The binder covered a mostly helical, largely nonpolar surface on a heavy-metal-associated domain-containing protein from a Kiritimatiellia bacterium. Small side chains there left stretches of backbone within reach, and loops bordered the patch.

Target sequence: MMKFTPKTLIFMVSLIAASTGCYRNDTRTLVFDVPALRSQACSDSLQNAMKMIDGVQTVEADLAQGKLTVTFDGLKLGIKNVEYVILGAGFDVNGSPGVASAKAQLPPECR

Starting nanobody (VHH) sequence: QVQLQESGGGLVQAGGSLRLSCAASGNILSTGLVGWYRQAPGKEREFVAAIMVDDSTIYADSVKGRFTISRDNAKNTVYLQMNSLKPEDTAVYYCASINGGYWGQGTQVTVSS

The two are predicted to dock like this:
């Protein structure tokens, strides 16, 4: 004989509330060290590539320090995906070498 | 001068499949950042898929599970396999070298109900 108690009903309501609270924002902001990012031409080349990738929200360049600040949707992109976009654009990032064939296509001052 | 050429578009029934190809003069597709984009009439061009330098892939939410981007380095060609096509997939599809800013001229995909 199975008894239904108020505790069973409370369990069901709690599960419904938990499912509605499962939404989350996974917005990430990280700073990348991009030593060649020292002119507007280099910044334009890199920012244009970054903005073409779904999940990138903002891209800000610090030309004085050679740093790139990227805000992105962590549900769509991992940190490594963002690094691979920078490398694939031909820029060294955080000590890793940019893709050589892409670097050769950059303005000379960005290599 | 780099030139990109899309092919494989056409008319297909809803639920059908097409495979798009993107070929380039030169070797820019074999190790670069390559993406597929689409533009429906009266809409802005939107991202569809990209393949990264390590062959990892990113997809727009609207195409995940239905579309697959791949690269054949021996042929210097990037593909977009499109399955379970819907009328809302109707658009001109463009291949792009993301880092180089080069675009193809586009190929029309029309999905009829």
């Amino acid at each position: 004989m199975m008894k239904f108690t108020p505790k069973t009903l409370i369990f069901m309501v709690s599960l419904i509330a938990a499912s509605t609270g499962c939404y989350r924002n996974d917005t990430r902001t990280l700073v990348f060290d991009v030593p060649a990012l020292r002119s507007q031409a280099c910044s334009d080349s890199l920012q244009n590539a970054m903005k073409m990738i779904d999940g990138v929200q903002t891209v800000e360049a610090d030309l004085a320090q050679g740093k790139l600040t990227v805000t992105f949707d962590g549900l769509k992109l991992g940190i490594k995906n963002v690094e691979y976009v920078i490398l694939g654009a031909g820029f060294d990032v955080n000590g890793s070498p940019g893709v050589a064939s892409a670097k050769a296509q950059l303005p000379p001052e960005c290599r | 001068q780099v030139q990109l050429q899309e092919s494989g578009g056409g008319l297909v029934q809803a639920g059908g499949s097409l495979r798009l190809s993107c070929a380039a003069s030169g070797n820019i597709l074999s190790t670069g950042l390559v993406g597929w984009y689409r533009q429906a009439p009266g809409k802005e061009r939107e991202f569809v898929a990209a393949i990264m330098v390590d062959d990892s892939t990113i997809y727009a939410d609207s195409v995940k599970g239905r579309f697959t981007i791949s690269r054949d380095n021996a042929k210097n060609t990037v593909y977009l396999q499109m399955n379970s096509l819907k009328p809302e997939d109707t658009a001109v599809y463009y291949c792009a070298s993301i880092n180089g800013g080069y675009w193809g001229q586009g190929t029309q995909v029309t999905v009829s109900s």

All structures and effects on binding described here came from prediction, not from experiment. Residues are numbered sequentially along each chain, without an antibody numbering scheme.

At the start, the binder's CDR1 lay against target Val85, Gly88 and Ser101, while CDR2 reached target Ile53, Leu77, Asn81, Tyr84, Val85 and Val99. CDR3 covered target Ala49, Met52, Ile53, Gly88 and Ala89. From the framework, Tyr37 and Trp103 met target Met52, and Phe47 met target Asp54. Each candidate was made from the incumbent, the best design up to that point.

## Candidate 1: I98R

Per the model, I98R probably lowered affinity sharply. In CDR3, Ile98 had rested against target Ala49, Met52 and Ile53, and with arginine no reliable complex emerged. A long, charged side chain presumably suited that greasy patch poorly.

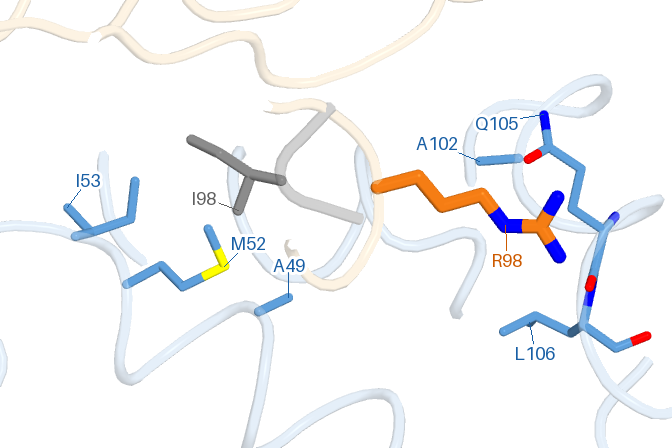
I98R overlaid on the earlier pose, with the old side chain gray, the new one orange and target residues, including Ala49, Met52 and Ile53, blue. Throughout, dashed lines are the polar contacts of just the one model drawn; a bond that most other predictions lack is treated as absent in the text.

## Candidate 2: T31N

Checked in silico, T31N looked like a wash and was not kept. Thr31 in CDR1 had hydrogen-bonded to target Ser101, whereas asparagine only grazed target Val99, and binder Leu33 lost touch with target Gly88. The hydrogen bond apparently counted for little.

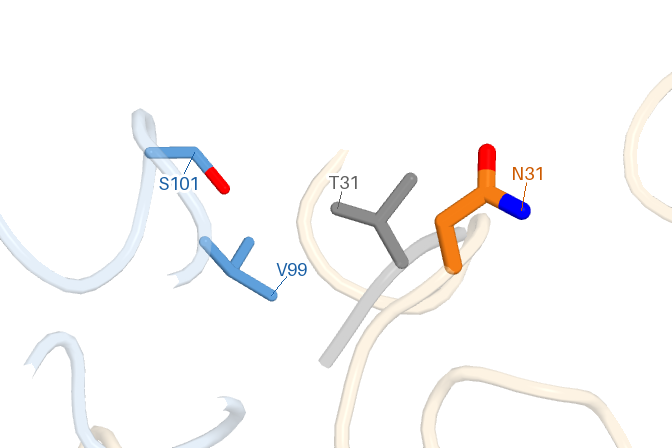
T31N beside target Val99 and Ser101.

## Candidate 3: N99R/Y102V

With N99R/Y102V in place, the target was predicted to be engaged far worse than by the incumbent. In CDR3, Asn99 had lain against target Gly88 and Ala89, while Tyr102 merely brushed target Gln105. The variant could not be placed with confidence, and the effects of the two edits could not be separated.

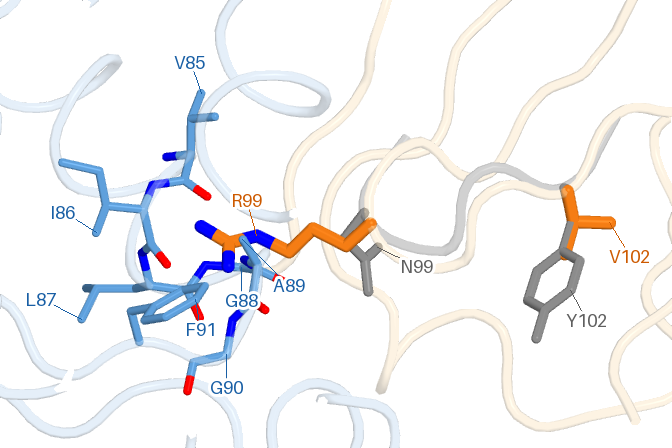
N99R/Y102V overlaid on the earlier pose, near target Val85, Gly88 and Ala89.

## Candidate 4: N99Y

The N99Y variant's affinity was estimated to be lower than the incumbent's. Tyrosine retained the contacts with target Gly88 and Ala89, added Ala49 and Val85, and hydrogen-bonded to the Val85 backbone. However, binder Leu33 came away from target Gly88, and binder Met52 from target Ile53. The ring may have found room at its neighbours' expense.

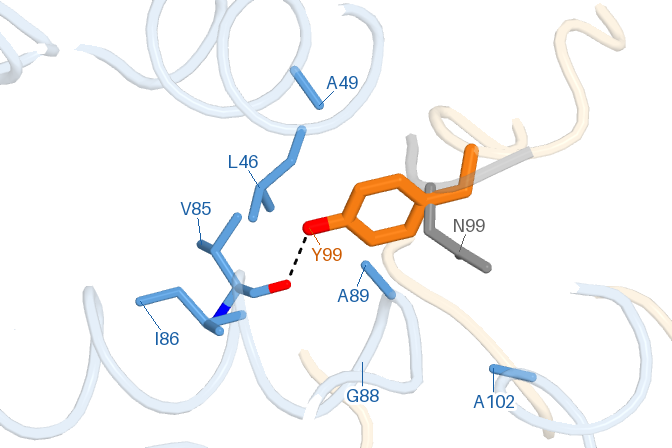
N99Y among target Ala49, Val85, Gly88 and Ala89.

## Candidate 5: I98V

According to the model, I98V probably left affinity unchanged, and the incumbent stayed. Valine reached the same target residues, Ala49, Met52 and Ile53, suggesting that a slightly smaller branched side chain sufficed. Binder Leu33 and Met52 lost the same contacts as with N99Y, so those losses alone were unlikely to explain that earlier decline.

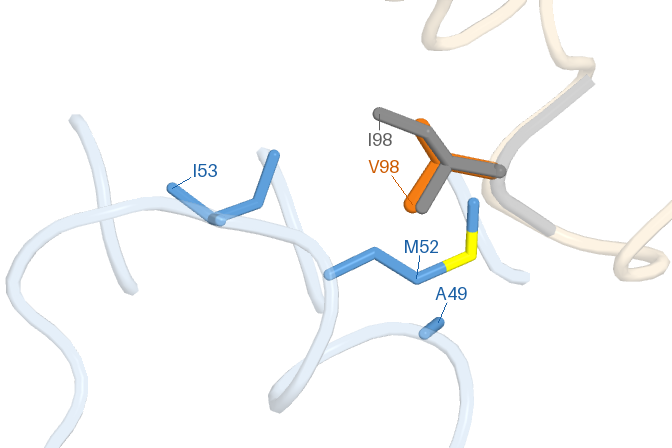
I98V against target Ala49, Met52 and Ile53.

## Candidate 6: D54W

In silico, D54W looked like a major downgrade. The binder's Asp54, in CDR2, had leaned on target Tyr84, and tryptophan left the model without a convincing binding arrangement. The bulky indole may simply not have fitted there.

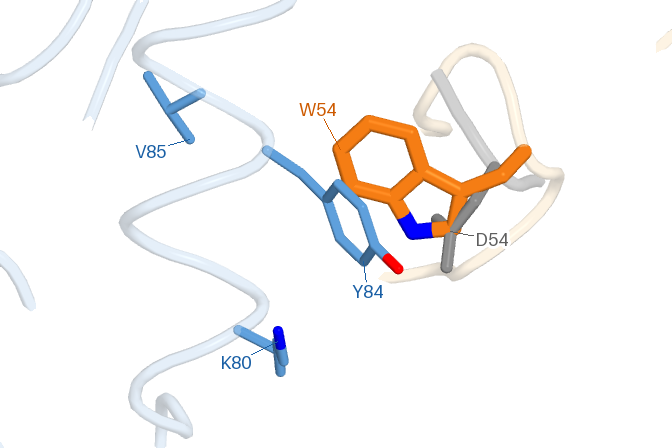
D54W overlaid on the earlier pose, near target Lys80, Tyr84 and Val85.

## Candidate 7: I58T

With I58T in place, modelled binding was weaker than the incumbent's. Ile58 in CDR2 had contacted target Leu77 and Asn81. Threonine kept Leu77 and hydrogen-bonded to the target's Lys76 backbone but gave up Asn81, and binder Met52 lost target Ile53. The new bond seemingly did not repay the lost packing.

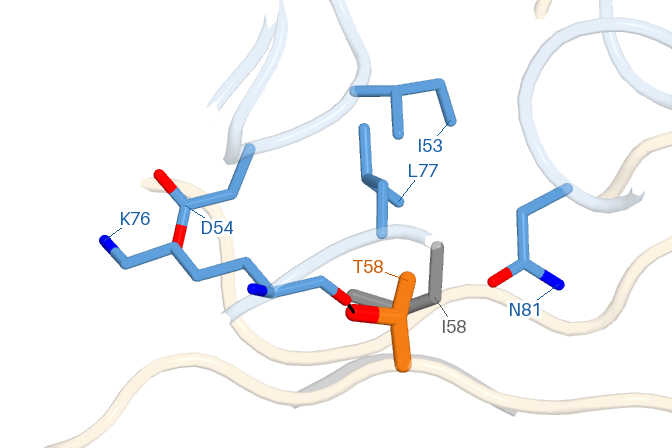
I58T beside target Lys76, Leu77 and Asn81.

## Candidate 8: I98F

The I98F variant's estimated affinity fell below the incumbent's. Phenylalanine still touched target Ala49, Met52 and Ile53, but binder Met52 parted from target Ile53 and binder Asn99 from target Gly88. Given that valine was tolerated, the site appeared to prefer a compact aliphatic group to a ring.

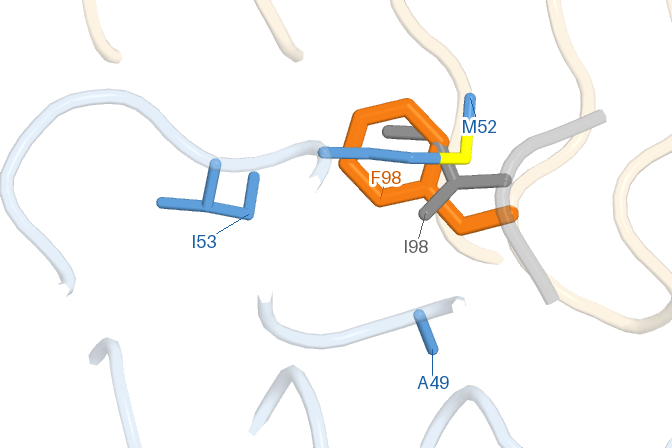
I98F against target Ala49, Met52 and Ile53.

## Candidate 9: M52I

Per the model, M52I probably boosted affinity, and it was carried forward. In CDR2, methionine had touched target Ile53 and Val85; isoleucine sat against Asn81 and Val85 instead, while binder Asn99 lost target Gly88. A stiffer, branched side chain may have fitted the helix better, though the contacts alone did not explain the gain.

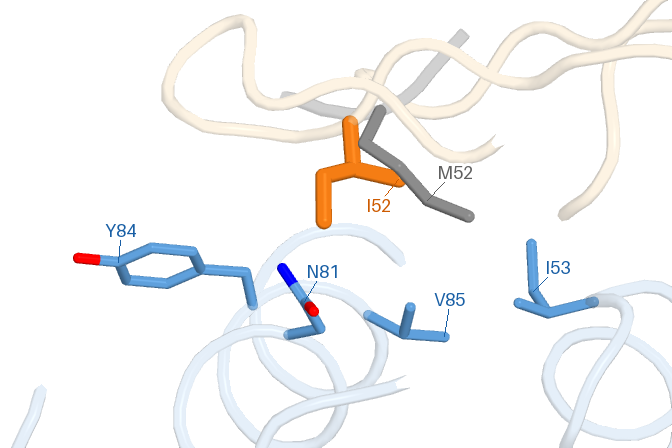
M52I among target Ile53, Asn81, Tyr84 and Val85.

## Candidate 10: I58T/A96Q

Checked computationally, I58T/A96Q looked like a severe downgrade from the new incumbent. Binder Ile58 had rested on target Leu77, and Ala96 in CDR3 had just reached target Met52. The variant gave no dependable pose. I58T had already been unfavorable alone, and glutamine may have added crowding.

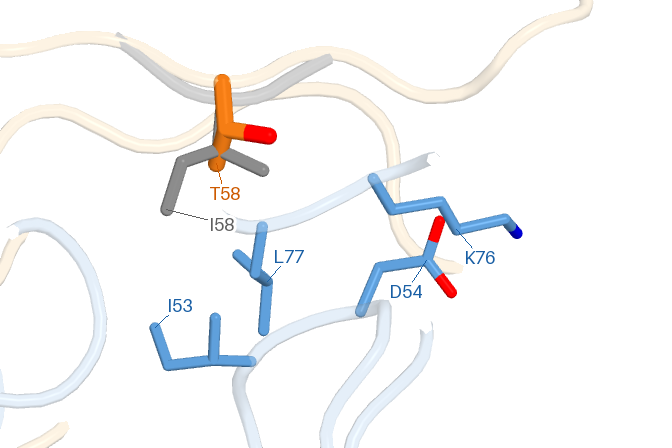
I58T overlaid on the earlier pose, near target Lys76 and Leu77.

## Candidate 11: V53G/N99Y

With V53G/N99Y in place, the target was expected to be held far more weakly than by the incumbent. Val53 in CDR2 had contacted target Tyr84 and Val99, and binder Asn99 target Ala89. No trustworthy complex was obtained. Glycine removed a nonpolar side chain and perhaps loosened the loop, compounding a tyrosine that had already fared poorly.

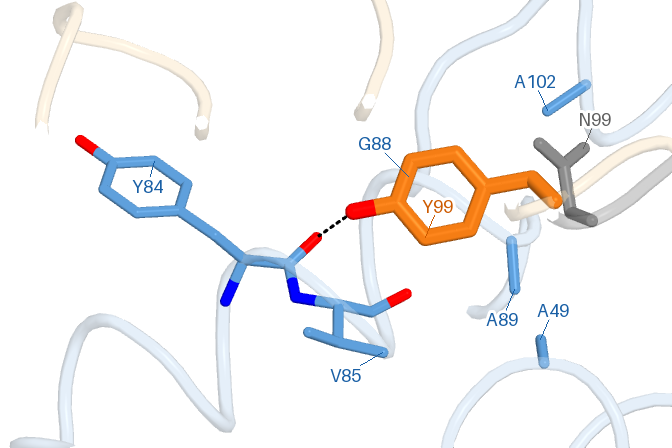
N99Y near target Ala49, Val85, Gly88 and Ala89.

## Candidate 12: I98G

The I98G variant's affinity was estimated to be far below the incumbent's. Glycine left no side chain to cover target Ala49 and Met52, as isoleucine had, and the binder's placement became uncertain. This pointed to position 98 as a hydrophobic anchor.

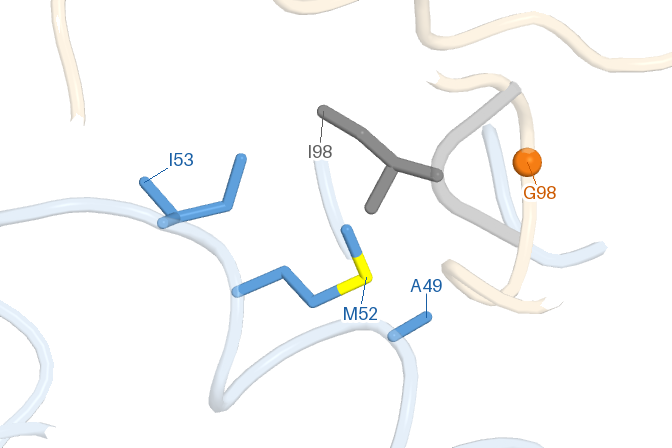
I98G overlaid on the earlier pose, near target Ala49, Met52 and Ile53.

## Candidate 13: L33N

The model indicated that L33N probably raised affinity, and it joined M52I in the incumbent. Leu33 in CDR1 had lain against target Val85 and Gly88. Asparagine stayed on Gly88 and hydrogen-bonded to the Val85 backbone. Binder Val53 also gained target Gly88, while binder Ile52 lost target Asn81. Glycine leaves nearby helix backbone accessible, which plausibly rewarded a short amide.

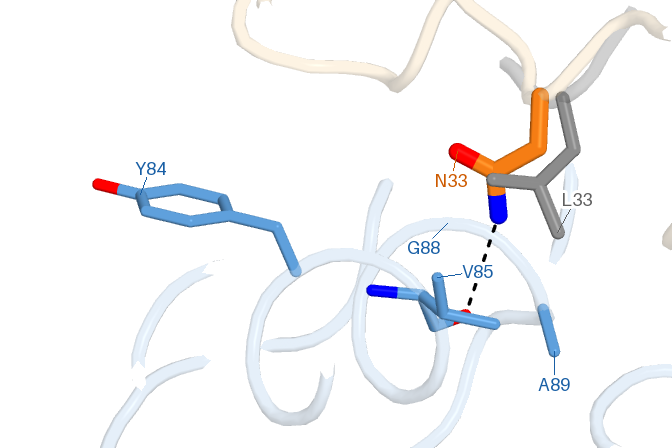
L33N beside target Tyr84, Val85, Gly88 and Ala89.

## Candidate 14: N33I

Assessed in silico, N33I looked like a large step down. Isoleucine touched target Val85 and Gly88 but could not make asparagine's backbone hydrogen bond. Binder Ile52 regained target Asn81, and binder Val53 left target Gly88. This return to the leucine pattern supported the idea that the hydrogen bond mattered.

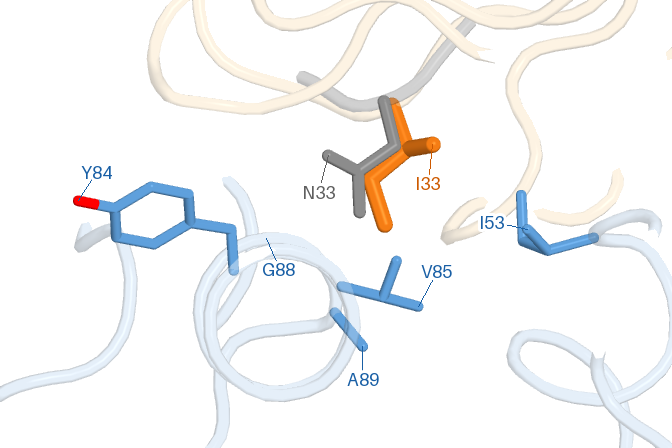
N33I beside target Val85, Gly88 and Ala89.

## Candidate 15: S56G/A96L

With S56G/A96L in place, predicted engagement was worse than the incumbent's. Ser56 in CDR2 had skimmed target Asn81, and glycine made no lasting contact. Binder Leu96 pressed on target Met52, which alanine had scarcely reached, but binder Val53 lost target Gly88 and Val99. Either a looser loop or the added bulk could have been responsible.

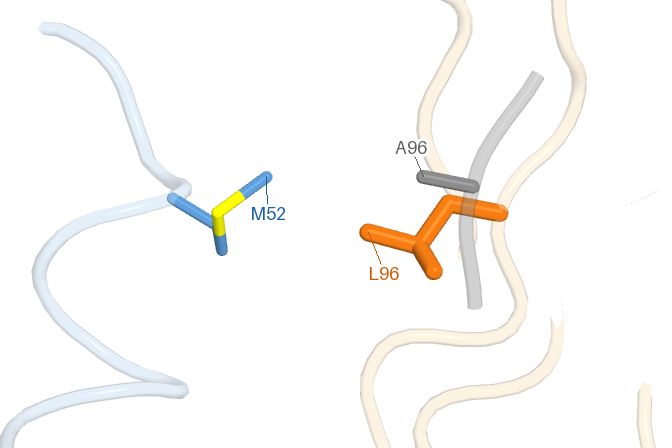
A96L next to target Met52.

## Candidate 16: V53M/G100K

The V53M/G100K variant's affinity was estimated to be higher than the incumbent's, and both edits were kept. Binder Met53 retained target Tyr84 and Val99 and exchanged Gly88 for Leu87. In CDR3, Lys100 hydrogen-bonded to the backbone of target Gln105, where glycine had made no stable contact.

Elsewhere, binder Asn33 settled against target Val85 and binder Ile52 against target Asn81, while binder Ser56 replaced binder Asp54 on target Tyr84. Longer nonpolar reach and the new hydrogen bond were both plausible contributors, but neither edit was tested alone.

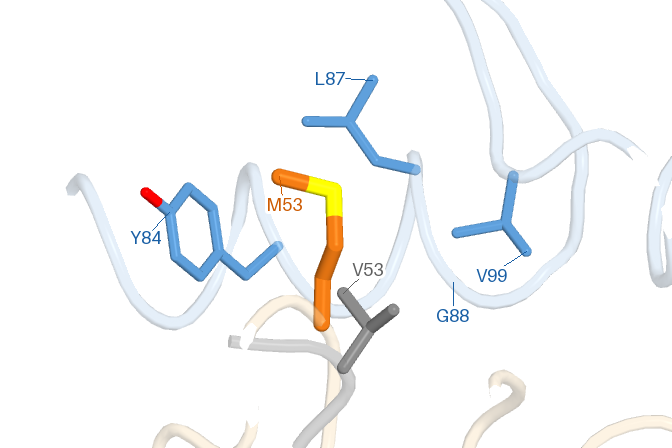
V53M among target Tyr84, Leu87, Gly88 and Val99.

## Candidate 17: N33M/M53V

Per the model, N33M/M53V probably lowered affinity. Binder Met33 spread over target Val85, Gly88 and Ala89 without the backbone hydrogen bond, while Val53 kept methionine's partners. Binder Thr31 now bonded to target Ser101 through its own backbone, and binder Ile52 and Asn99 lost target Asn81 and Ala89, respectively. Removal of the amide was a likely cause, though not an isolated one.

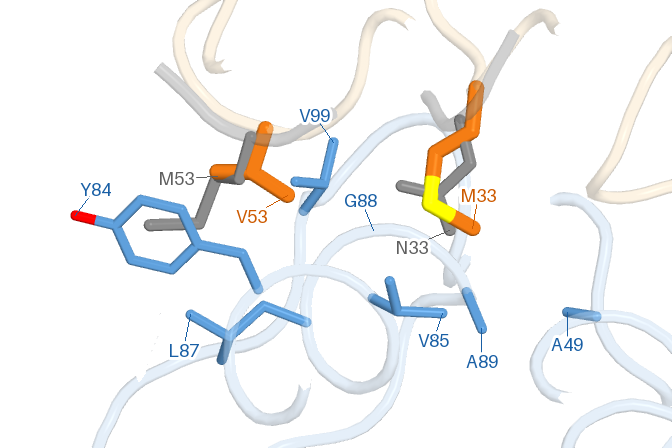
N33M/M53V among target Tyr84, Val85, Leu87, Gly88, Ala89 and Val99.

## Candidate 18: I52T/M53V

Checked in silico, I52T/M53V looked like a steep downgrade. Binder Ile52 had spanned target Asn81, Tyr84 and Val85, but threonine kept only Tyr84. Binder Val53 held target Val99 and traded Tyr84 and Leu87 for Gly88. Binder Asp54 gained packing and a hydrogen bond with target Tyr84, while binder Lys100 touched target Gln105 without its hydrogen bond. Thinner nonpolar coverage of the helix probably outweighed the additions.

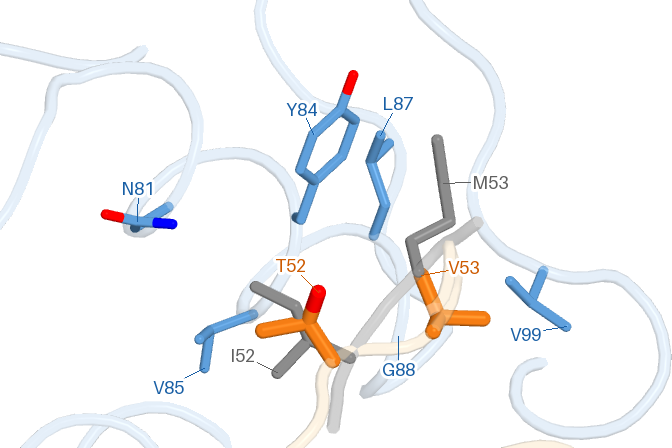
I52T/M53V among target Asn81, Tyr84, Val85, Leu87, Gly88 and Val99.

## Candidate 19: N33F

With N33F in place, the target was predicted to be bound far less well than by the incumbent. Asparagine had nestled against target Val85 and Gly88 and bonded to the Val85 backbone; phenylalanine yielded no credible pose. Its ring could not supply that bond and was probably too large.

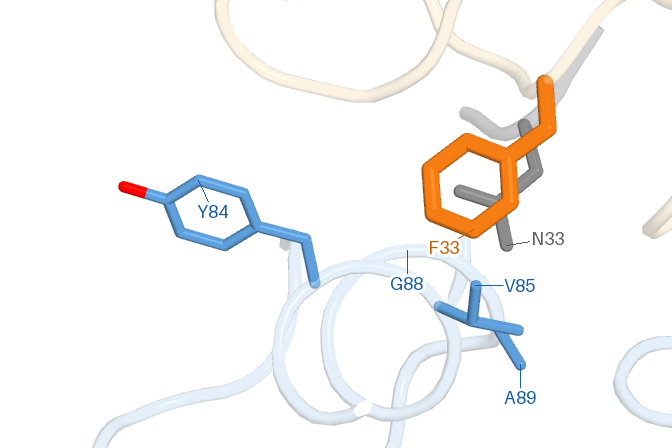
N33F beside target Tyr84, Val85, Gly88 and Ala89.

## The final design

The best design was candidate 16, carrying L33N/M52I/V53M/G100K. It was predicted to bind far better than the starting nanobody, with a confidently modelled interface.

Final sequence: QVQLQESGGGLVQAGGSLRLSCAASGNILSTGNVGWYRQAPGKEREFVAAIIMDDSTIYADSVKGRFTISRDNAKNTVYLQMNSLKPEDTAVYYCASINKGYWGQGTQVTVSS

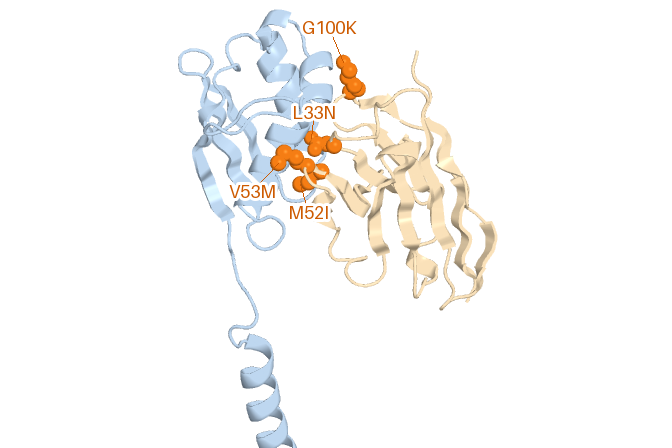
The final complex, with the target pale blue, the binder pale orange and side chains that differ from the start as orange spheres.

## What this target wants

The predictions favored aliphatic side chains fitted to the target's helices: binder Ile52 on target Asn81, Tyr84 and Val85, binder Ile58 on target Leu77 and Asn81, and isoleucine or valine at binder position 98 over target Ala49 and Met52. At binder position 33 they preferred asparagine, bonded to the target's Val85 backbone, over every hydrophobic residue tried. Binder Met53 and Lys100 were favored as a pair, the former on target Tyr84, Leu87 and Val99 and the latter at the Gln105 backbone. Framework Tyr37, Phe47 and Trp103 remained in the interface but were never varied.

The model disfavored arginine, glycine or phenylalanine at binder position 98, large aromatics at 33, 54 and 99, and threonine at 58. Enlarging position 96 or shrinking 52 and 53 also fared badly, though only in combined edits. An added contact or hydrogen bond did not by itself secure better predicted binding.